# Fitting a nanobody to an antibiotic biosynthesis monooxygenase

How does a binder cover a surface that is part oily and part polar? This site on an antibiotic biosynthesis monooxygenase from Spirosomataceae spans helices, a loop and a strand, mixing hydrophobic side chains with charges and exposed backbone. Burying the oily parts is generally favorable, but polar groups that give up water need new partners.

Target sequence: MITLIATITAKKDAVEAVKAALLNLVKHTIEEPGNIQYVLHQEIENPNIFRFYEQFKDQAAFEYHGQQPYIKAMASNAHLMEKPTVLTFLDLV

Starting nanobody: QVQLVESGGGLVQAGGSLRLSCAASGRTSIIKATGWFRQAPGKEREFVAAILRVGSIKYYADSVKGRFTISRDNAKNTVYLQMNSLKPEDTAVYYCAASEENVWWGELEAAADYWGQGTQVTVSS

Structure prediction before any mutation:
Amino acid sequence: MITLIATITAKKDAVEAVKAALLNLVKHTIEEPGNIQYVLHQEIENPNIFRFYEQFKDQAAFEYHGQQPYIKAMASNAHLMEKPTVLTFLDLV
Amino acid sequence: QVQLVESGGGLVQAGGSLRLSCAASGRTSIIKATGWFRQAPGKEREFVAAILRVGSIKYYADSVKGRFTISRDNAKNTVYLQMNSLKPEDTAVYYCAASEENVWWGELEAAADYWGQGTQVTVSS
Repeated sequence: MITLIATITAKKDAVEAVKAALLNLVKHTIEEPGNIQYVLHQEIENPNIFRFYEQFKDQAAFEYHGQQPYIKAMASNAHLMEKPTVLTFLDLV
Repeated sequence: QVQLVESGGGLVQAGGSLRLSCAASGRTSIIKATGWFRQAPGKEREFVAAILRVGSIKYYADSVKGRFTISRDNAKNTVYLQMNSLKPEDTAVYYCAASEENVWWGELEAAADYWGQGTQVTVSS
């Protein structure tokens, strides 16, 4: 099982556009056979910061997710981002 | 405080194979993602492949999938790109890049903290 937090930091003037794009990722990702969880959160104090809680069955499922058309299409949104998306991998304790 | 040095480039006939190496030195423990990019004359630099330290998670450009394999040898602090079934359109300068963060592969070029000098790969017809 692959578990991670993805942190997306939008430019302050692009928060609503980024939120819409990220919700579109949720819509598609939850249809993937290997996706277990894909839940979008927005920080209360820093609303330009979004965090995905993500779980995939295995490494192959996560690699499949990363190469989907809707993931690749996010490259066109790079101009809306303050910085690159950071992936933080987690183990259950 | 990381240096990357590529090697293994050269001239090869179409259908042949090459293995590129990206040797890291310095504070290599801070590297979380390593990728290969290539630039042909008159073209923009493009993503080829990436490997994350976590789980050795791998990504490939569609144009190289099934022909190229990225791998890592932790004991040598080296990332490899095995290039099989080479085509003339694979001719380019190949660059190794590394990031101190696990980033989405589509942003690795912009996020990279370290770059190698590049190694020439030439595939003849």

Residues are numbered sequentially along each chain, without an antibody numbering scheme. The nanobody's CDR2 loop initially lies against the target's Gln59–Gln67 stretch and Phe89, while CDR3 reaches the target's Gly66–Ala75 and Pro84–Phe89 regions.

Every structure and effect here is a computer prediction, with no binding measurements behind it. Each mutant is compared with the baseline, meaning the best design so far.

## Asn102Ser

Asn102 in CDR3 makes a backbone-to-backbone hydrogen bond with target Leu87 and rests against both Leu87 and Phe89. With serine, predicted binding is about the same, so the baseline stands. The Phe89 contact goes, but the Leu87 contact and backbone bond survive, which probably explains the tolerance.

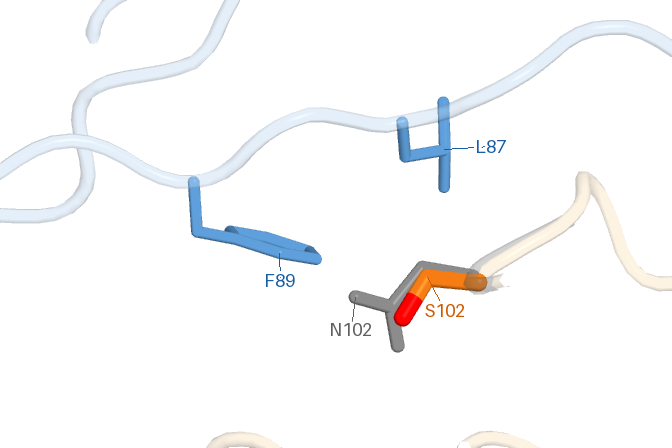
Asn102Ser beside target Leu87 and Phe89, with the old side chain in gray, the new one in orange and target residues in blue. Dashes in these pictures mark polar contacts in a single prediction; the text counts only contacts that most of the models share.

## Val103Thr

Next door, Val103 only grazes target Pro84, Thr85 and Leu87. The threonine mutant is predicted to bind more tightly and becomes the baseline. Threonine has nearly valine's shape, but its hydroxyl hydrogen-bonds to the backbone of target Thr85. That bond likely accounts for the gain, even though nanobody Lys65 loses its hydrogen bond to target Gln67.

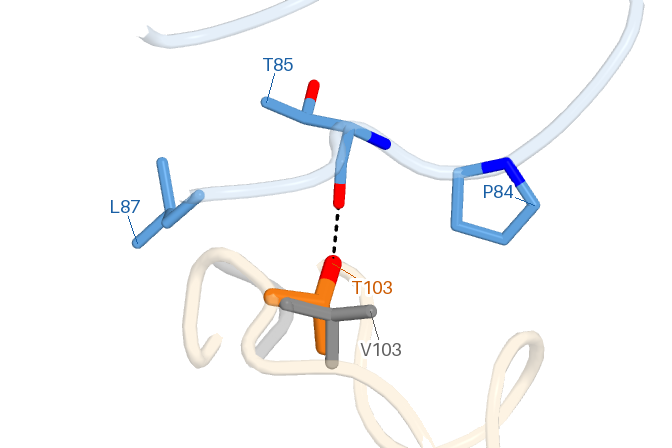
Val103Thr with target Pro84, Thr85 and Leu87.

## Gly106Phe

Gly106 in CDR3 has no lasting contact with the target. With phenylalanine here, the nanobody is predicted to bind more tightly, and the swap is carried forward.

The ring settles against target Ile71, Met74 and Ala75, plausibly burying a hydrophobic patch that glycine cannot cover. Elsewhere in the nanobody, Lys65 regains its bond to target Gln67, while Tyr59 and Trp104 lose touch with target Gln67 and Ala75, respectively.

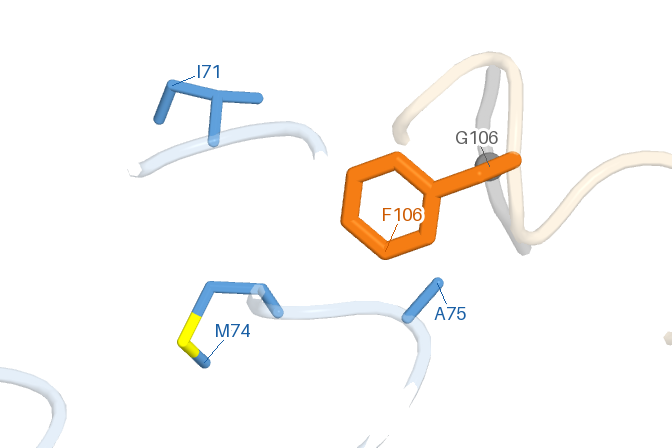
Gly106Phe with target Ile71, Met74 and Ala75.

## Ser56Asp

Ser56 in CDR2 hydrogen-bonds through its backbone to target Gln59. Aspartate leaves predicted binding essentially unchanged and is not kept. The same bond forms, suggesting that the added negative charge plays little part.

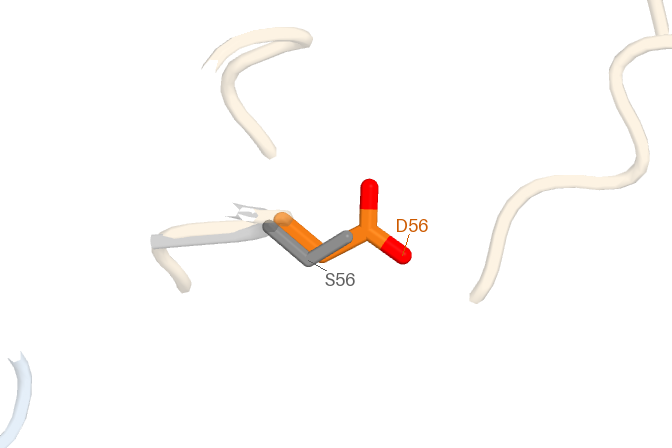
Ser56Asp, with no target residue near enough to draw.

## Glu109Gly

Glu109 sits in CDR3 without a consistent partner on the target. Trimming it to glycine makes no appreciable difference to predicted binding, and the baseline stays. Glycine finds no partner either, so this side chain appears dispensable for the interface.

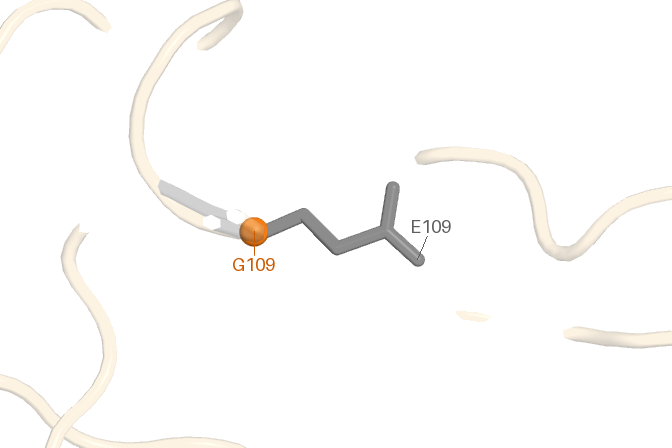
Glu109Gly, with no target residue in drawing range.

## Trp105Arg

Trp105 in CDR3 hydrogen-bonds to the backbone of target Gly66 and lies against target Lys72. The arginine mutant is predicted to bind far more weakly and is dropped.

Arginine still touches Lys72, but it loses the Gly66 bond and brings like charges together. Both probably hurt, whereas tryptophan's neutral ring can cover a lysine's carbon chain without repelling its tip.

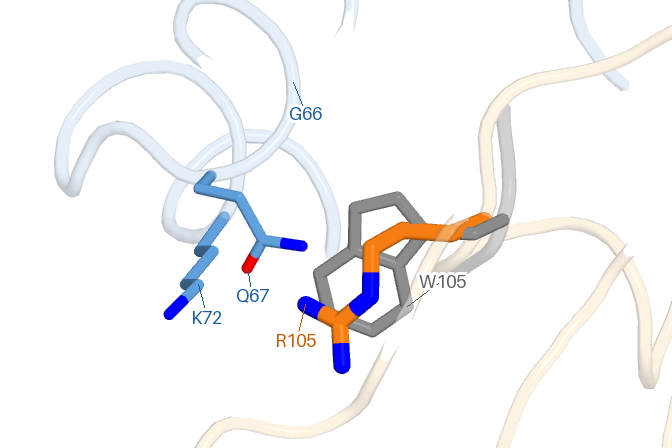
Trp105Arg with target Gly66, Gln67 and Lys72.

## Asn102Phe

The baseline still has Asn102, backbone-bonded to target Leu87 and touching both Leu87 and Phe89. A phenylalanine mutant is predicted to bind about equally well, so asparagine stays.

Those contacts all persist, while target Gln67 trades its bond with nanobody Lys65 for contact with nanobody Tyr59. Since small serine and bulky phenylalanine both fit, the backbone seems to matter most here.

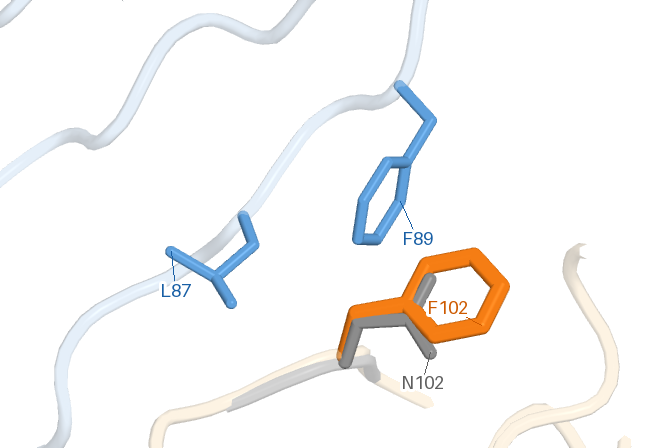
Asn102Phe with target Leu87 and Phe89.

## Lys58Tyr

Lys58 in CDR2 uses its backbone to hydrogen-bond with target Glu63. Swapping in tyrosine gives a mutant predicted to bind more weakly, and it is set aside.

Tyrosine leans on target Gln59, and the Glu63 bond disappears. Nanobody Gly55 also loses its bond to Gln59, and nanobody Ile57 parts from Gln59 and Glu63. The ring may be unseating CDR2, a cost that new contacts from nanobody Trp104 to target Phe62 and Gly66 apparently cannot repay.

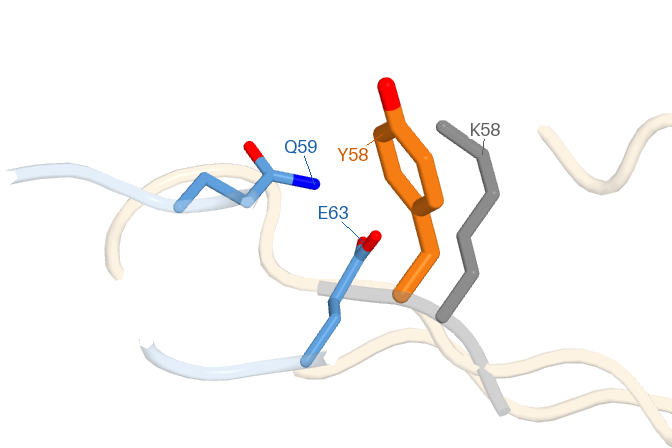
Lys58Tyr with target Gln59 and Glu63.

## Ser56Glu

This swap puts glutamate in place of Ser56, whose backbone bonds to target Gln59. Predicted binding holds level, and serine remains. The bond is intact, and the longer acid finds no more to engage than aspartate does.

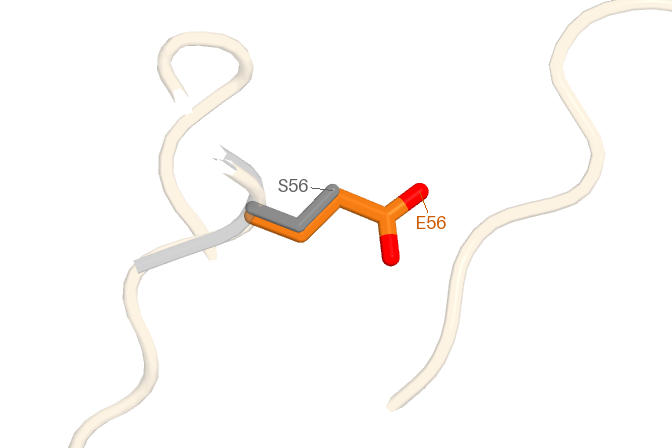
Ser56Glu, with no target residue close enough to show.

## Ser56Asn

Asparagine offers a neutral amide at Ser56, the same CDR2 backbone partner of target Gln59. The mutant is predicted to bind much like the baseline and is not adopted. Again the bond survives, as expected of an interaction that needs no particular side chain.

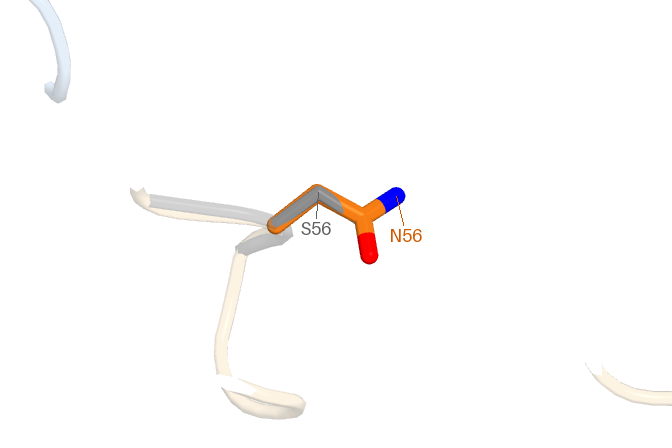
Ser56Asn, with no target residue near enough to appear.

## Tyr59Pro

Tyr59 in CDR2 rests on the target helix at Gly66. With proline, the nanobody is predicted to bind far more weakly, so tyrosine stays.

Proline makes no stable contact, and hydrogen bonds vanish from nanobody Lys58, Lys65 and Trp105 to target Glu63, Gln67 and Gly66, respectively. Nanobody Trp104 picks up target Phe62 and Gly66. Such widespread change suggests that, beyond removing the aromatic ring, proline's constrained backbone disturbs how the nanobody sits.

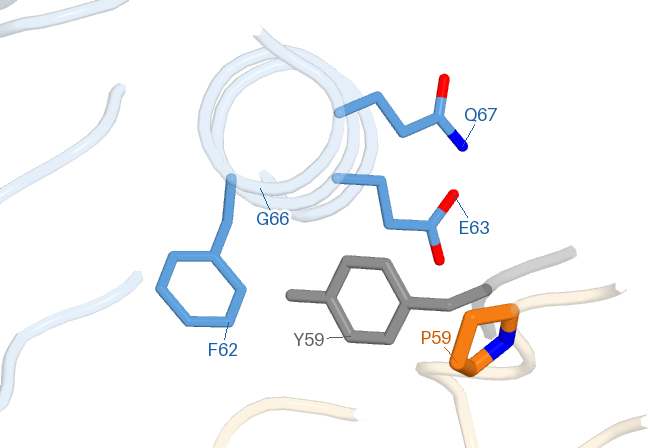
Tyr59Pro with target Phe62, Glu63, Gly66 and Gln67.

## Glu107Lys

Glu107 in CDR3 nestles against target Pro84 and Thr85, hydrogen-bonding to the threonine's backbone and side chain. Reversing the charge with lysine yields a mutant predicted to bind much more weakly, and it is discarded.

Only the Pro84 contact remains at this position, although nanobody Trp104 gains contact with target Gly66. Lysine's amine cannot accept hydrogen bonds as a carboxylate does, which likely explains the loss.

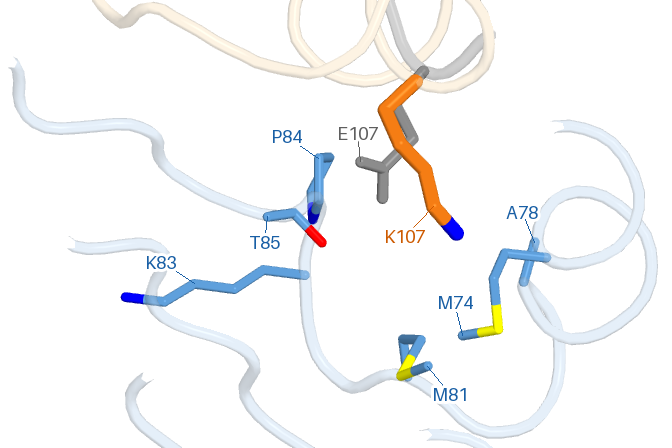
Glu107Lys with nearby target residues, including Lys83, Pro84 and Thr85.

## Val54Tyr

Val54 in CDR2 touches target Phe89. Tyrosine produces no clear shift in predicted binding and is not retained. It keeps that contact and also reaches target Ile2, so an added contact does not guarantee a gain.

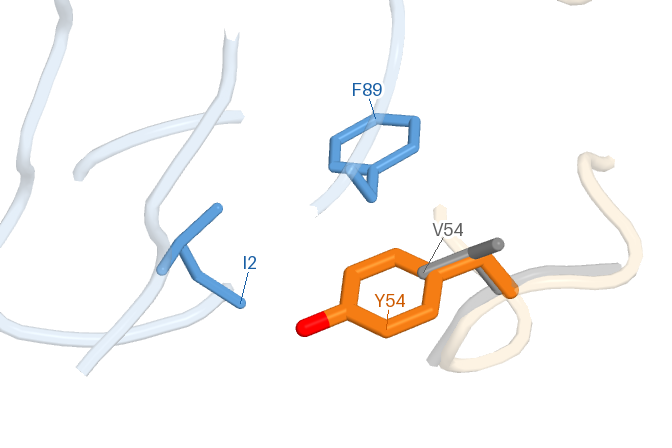
Val54Tyr with target Ile2 and Phe89.

## Ala33Met

Ala33 in CDR1 makes no sustained contact with the target. The methionine mutant is predicted to bind more tightly and takes over as the baseline. Methionine has no regular target partner either, so the contacts do not explain this result. It might support the binding loops from within the nanobody, but that is conjecture.

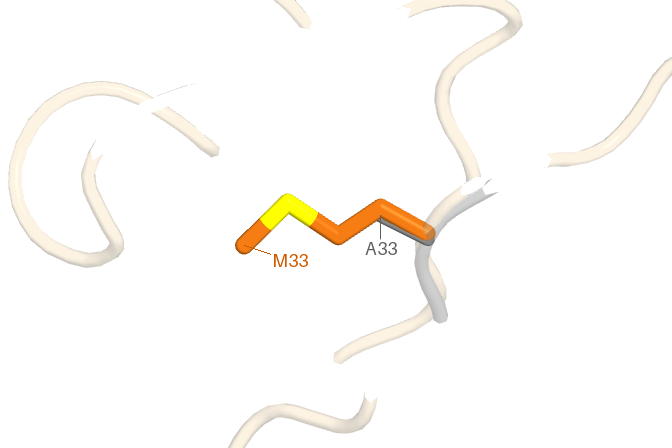
Ala33Met, with no target residue within drawing distance.

## Lys58Thr

Threonine now replaces Lys58, whose backbone bonds to target Glu63. Predicted binding is comparable, and the baseline keeps lysine. Unlike tyrosine, threonine preserves the bond, suggesting that backbone placement matters more here than positive charge.

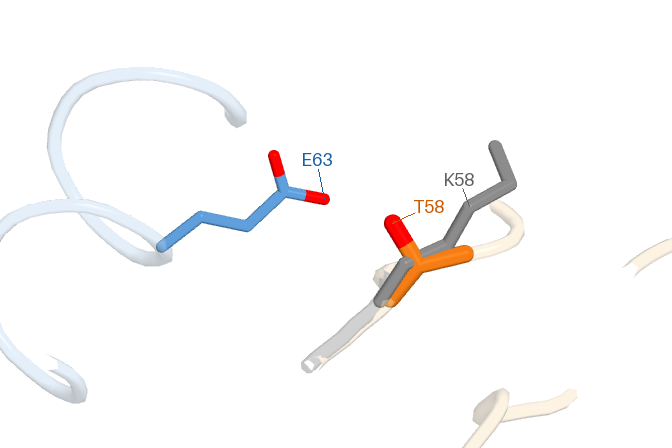
Lys58Thr with target Glu63.

## Thr103Asp

Thr103 in CDR3 hydrogen-bonds to the backbone of target Thr85. Carrying aspartate instead, the nanobody is predicted to bind more weakly, so threonine is retained.

Like the original valine, aspartate merely brushes target Pro84, Thr85 and Leu87. Neither valine nor a charged aspartate has a side-chain hydrogen bond donor, which may be what this spot requires.

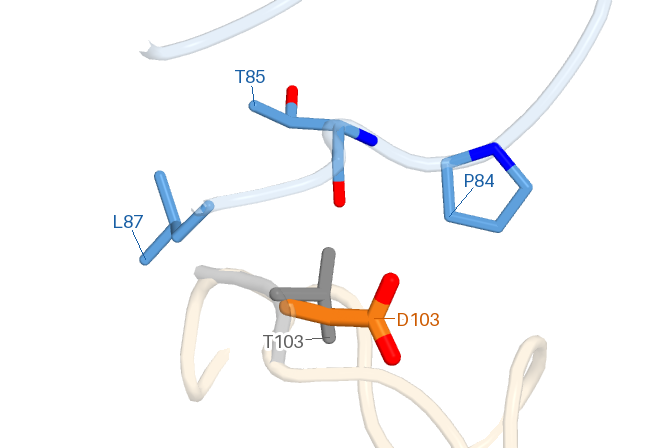
Thr103Asp with target Pro84, Thr85 and Leu87.

## Glu107Pro

Here proline replaces Glu107, which touches target Pro84 and bonds to target Thr85. This mutant is predicted to bind far more weakly and is not kept.

Proline holds only Pro84, and nanobody Tyr59 loses contact with target Glu63. Rigidity may contribute, but the lost Thr85 bonds are common to proline and lysine, making them the simplest explanation for both.

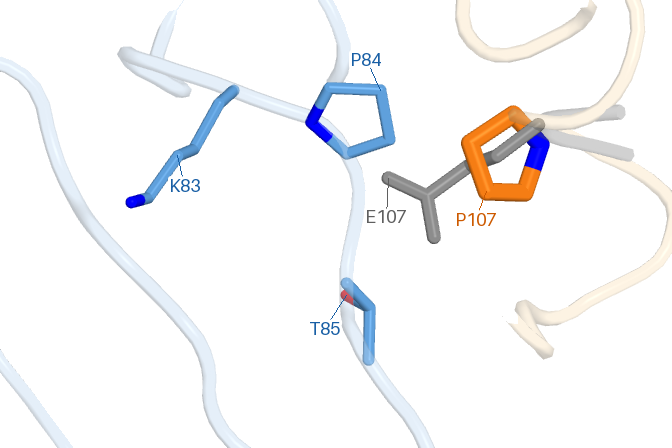
Glu107Pro with target Lys83, Pro84 and Thr85.

## Ala33Met + Val103Thr + Gly106Phe

The best design combines these swaps. It is predicted to bind far more tightly than the starting nanobody, and its interface is modelled with confidence.

Final sequence: QVQLVESGGGLVQAGGSLRLSCAASGRTSIIKMTGWFRQAPGKEREFVAAILRVGSIKYYADSVKGRFTISRDNAKNTVYLQMNSLKPEDTAVYYCAASEENTWWFELEAAADYWGQGTQVTVSS

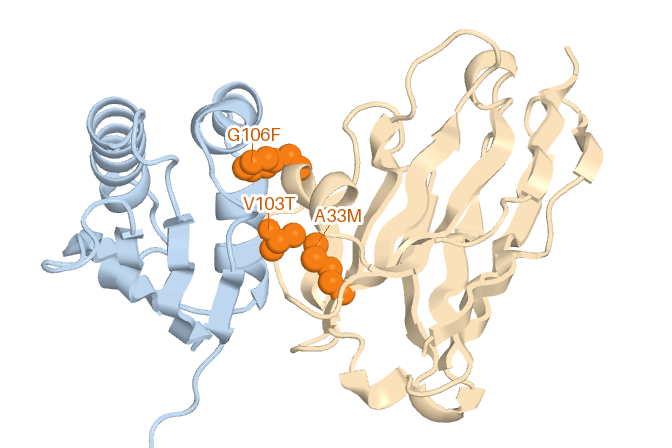
The whole final complex, with the target in pale blue, the nanobody in pale orange and side chains that differ from the start as orange spheres.

## What this target wants from a binder

The predictions favor an aromatic cluster in CDR3. In the final model, Phe106 covers target Ile71, Met74 and Ala75, while Trp104 meets target Leu25, Met74, Thr85 and Leu87. Trp105 lies against target Lys72 and bonds to target Gly66. Beside this cluster, target Thr85 is best served by a small hydroxyl donor at nanobody position 103 and a carboxylate at 107.

In CDR2, the models favor keeping Tyr59 against the helix, and they place hydrophobic Leu52, Val54 and Ile57 around target Phe89. Nanobody positions 56, 58 and 102 bond through their backbones and tolerate the tested side chains that preserve those bonds. Methionine is favored over alanine at 33, for reasons that remain unclear.

The changes to avoid, according to the predictions, are a positive charge at nanobody position 105, proline at 59, a bulky ring at 58, and swaps at 103 or 107 that give up hydrogen bonds to target Thr85.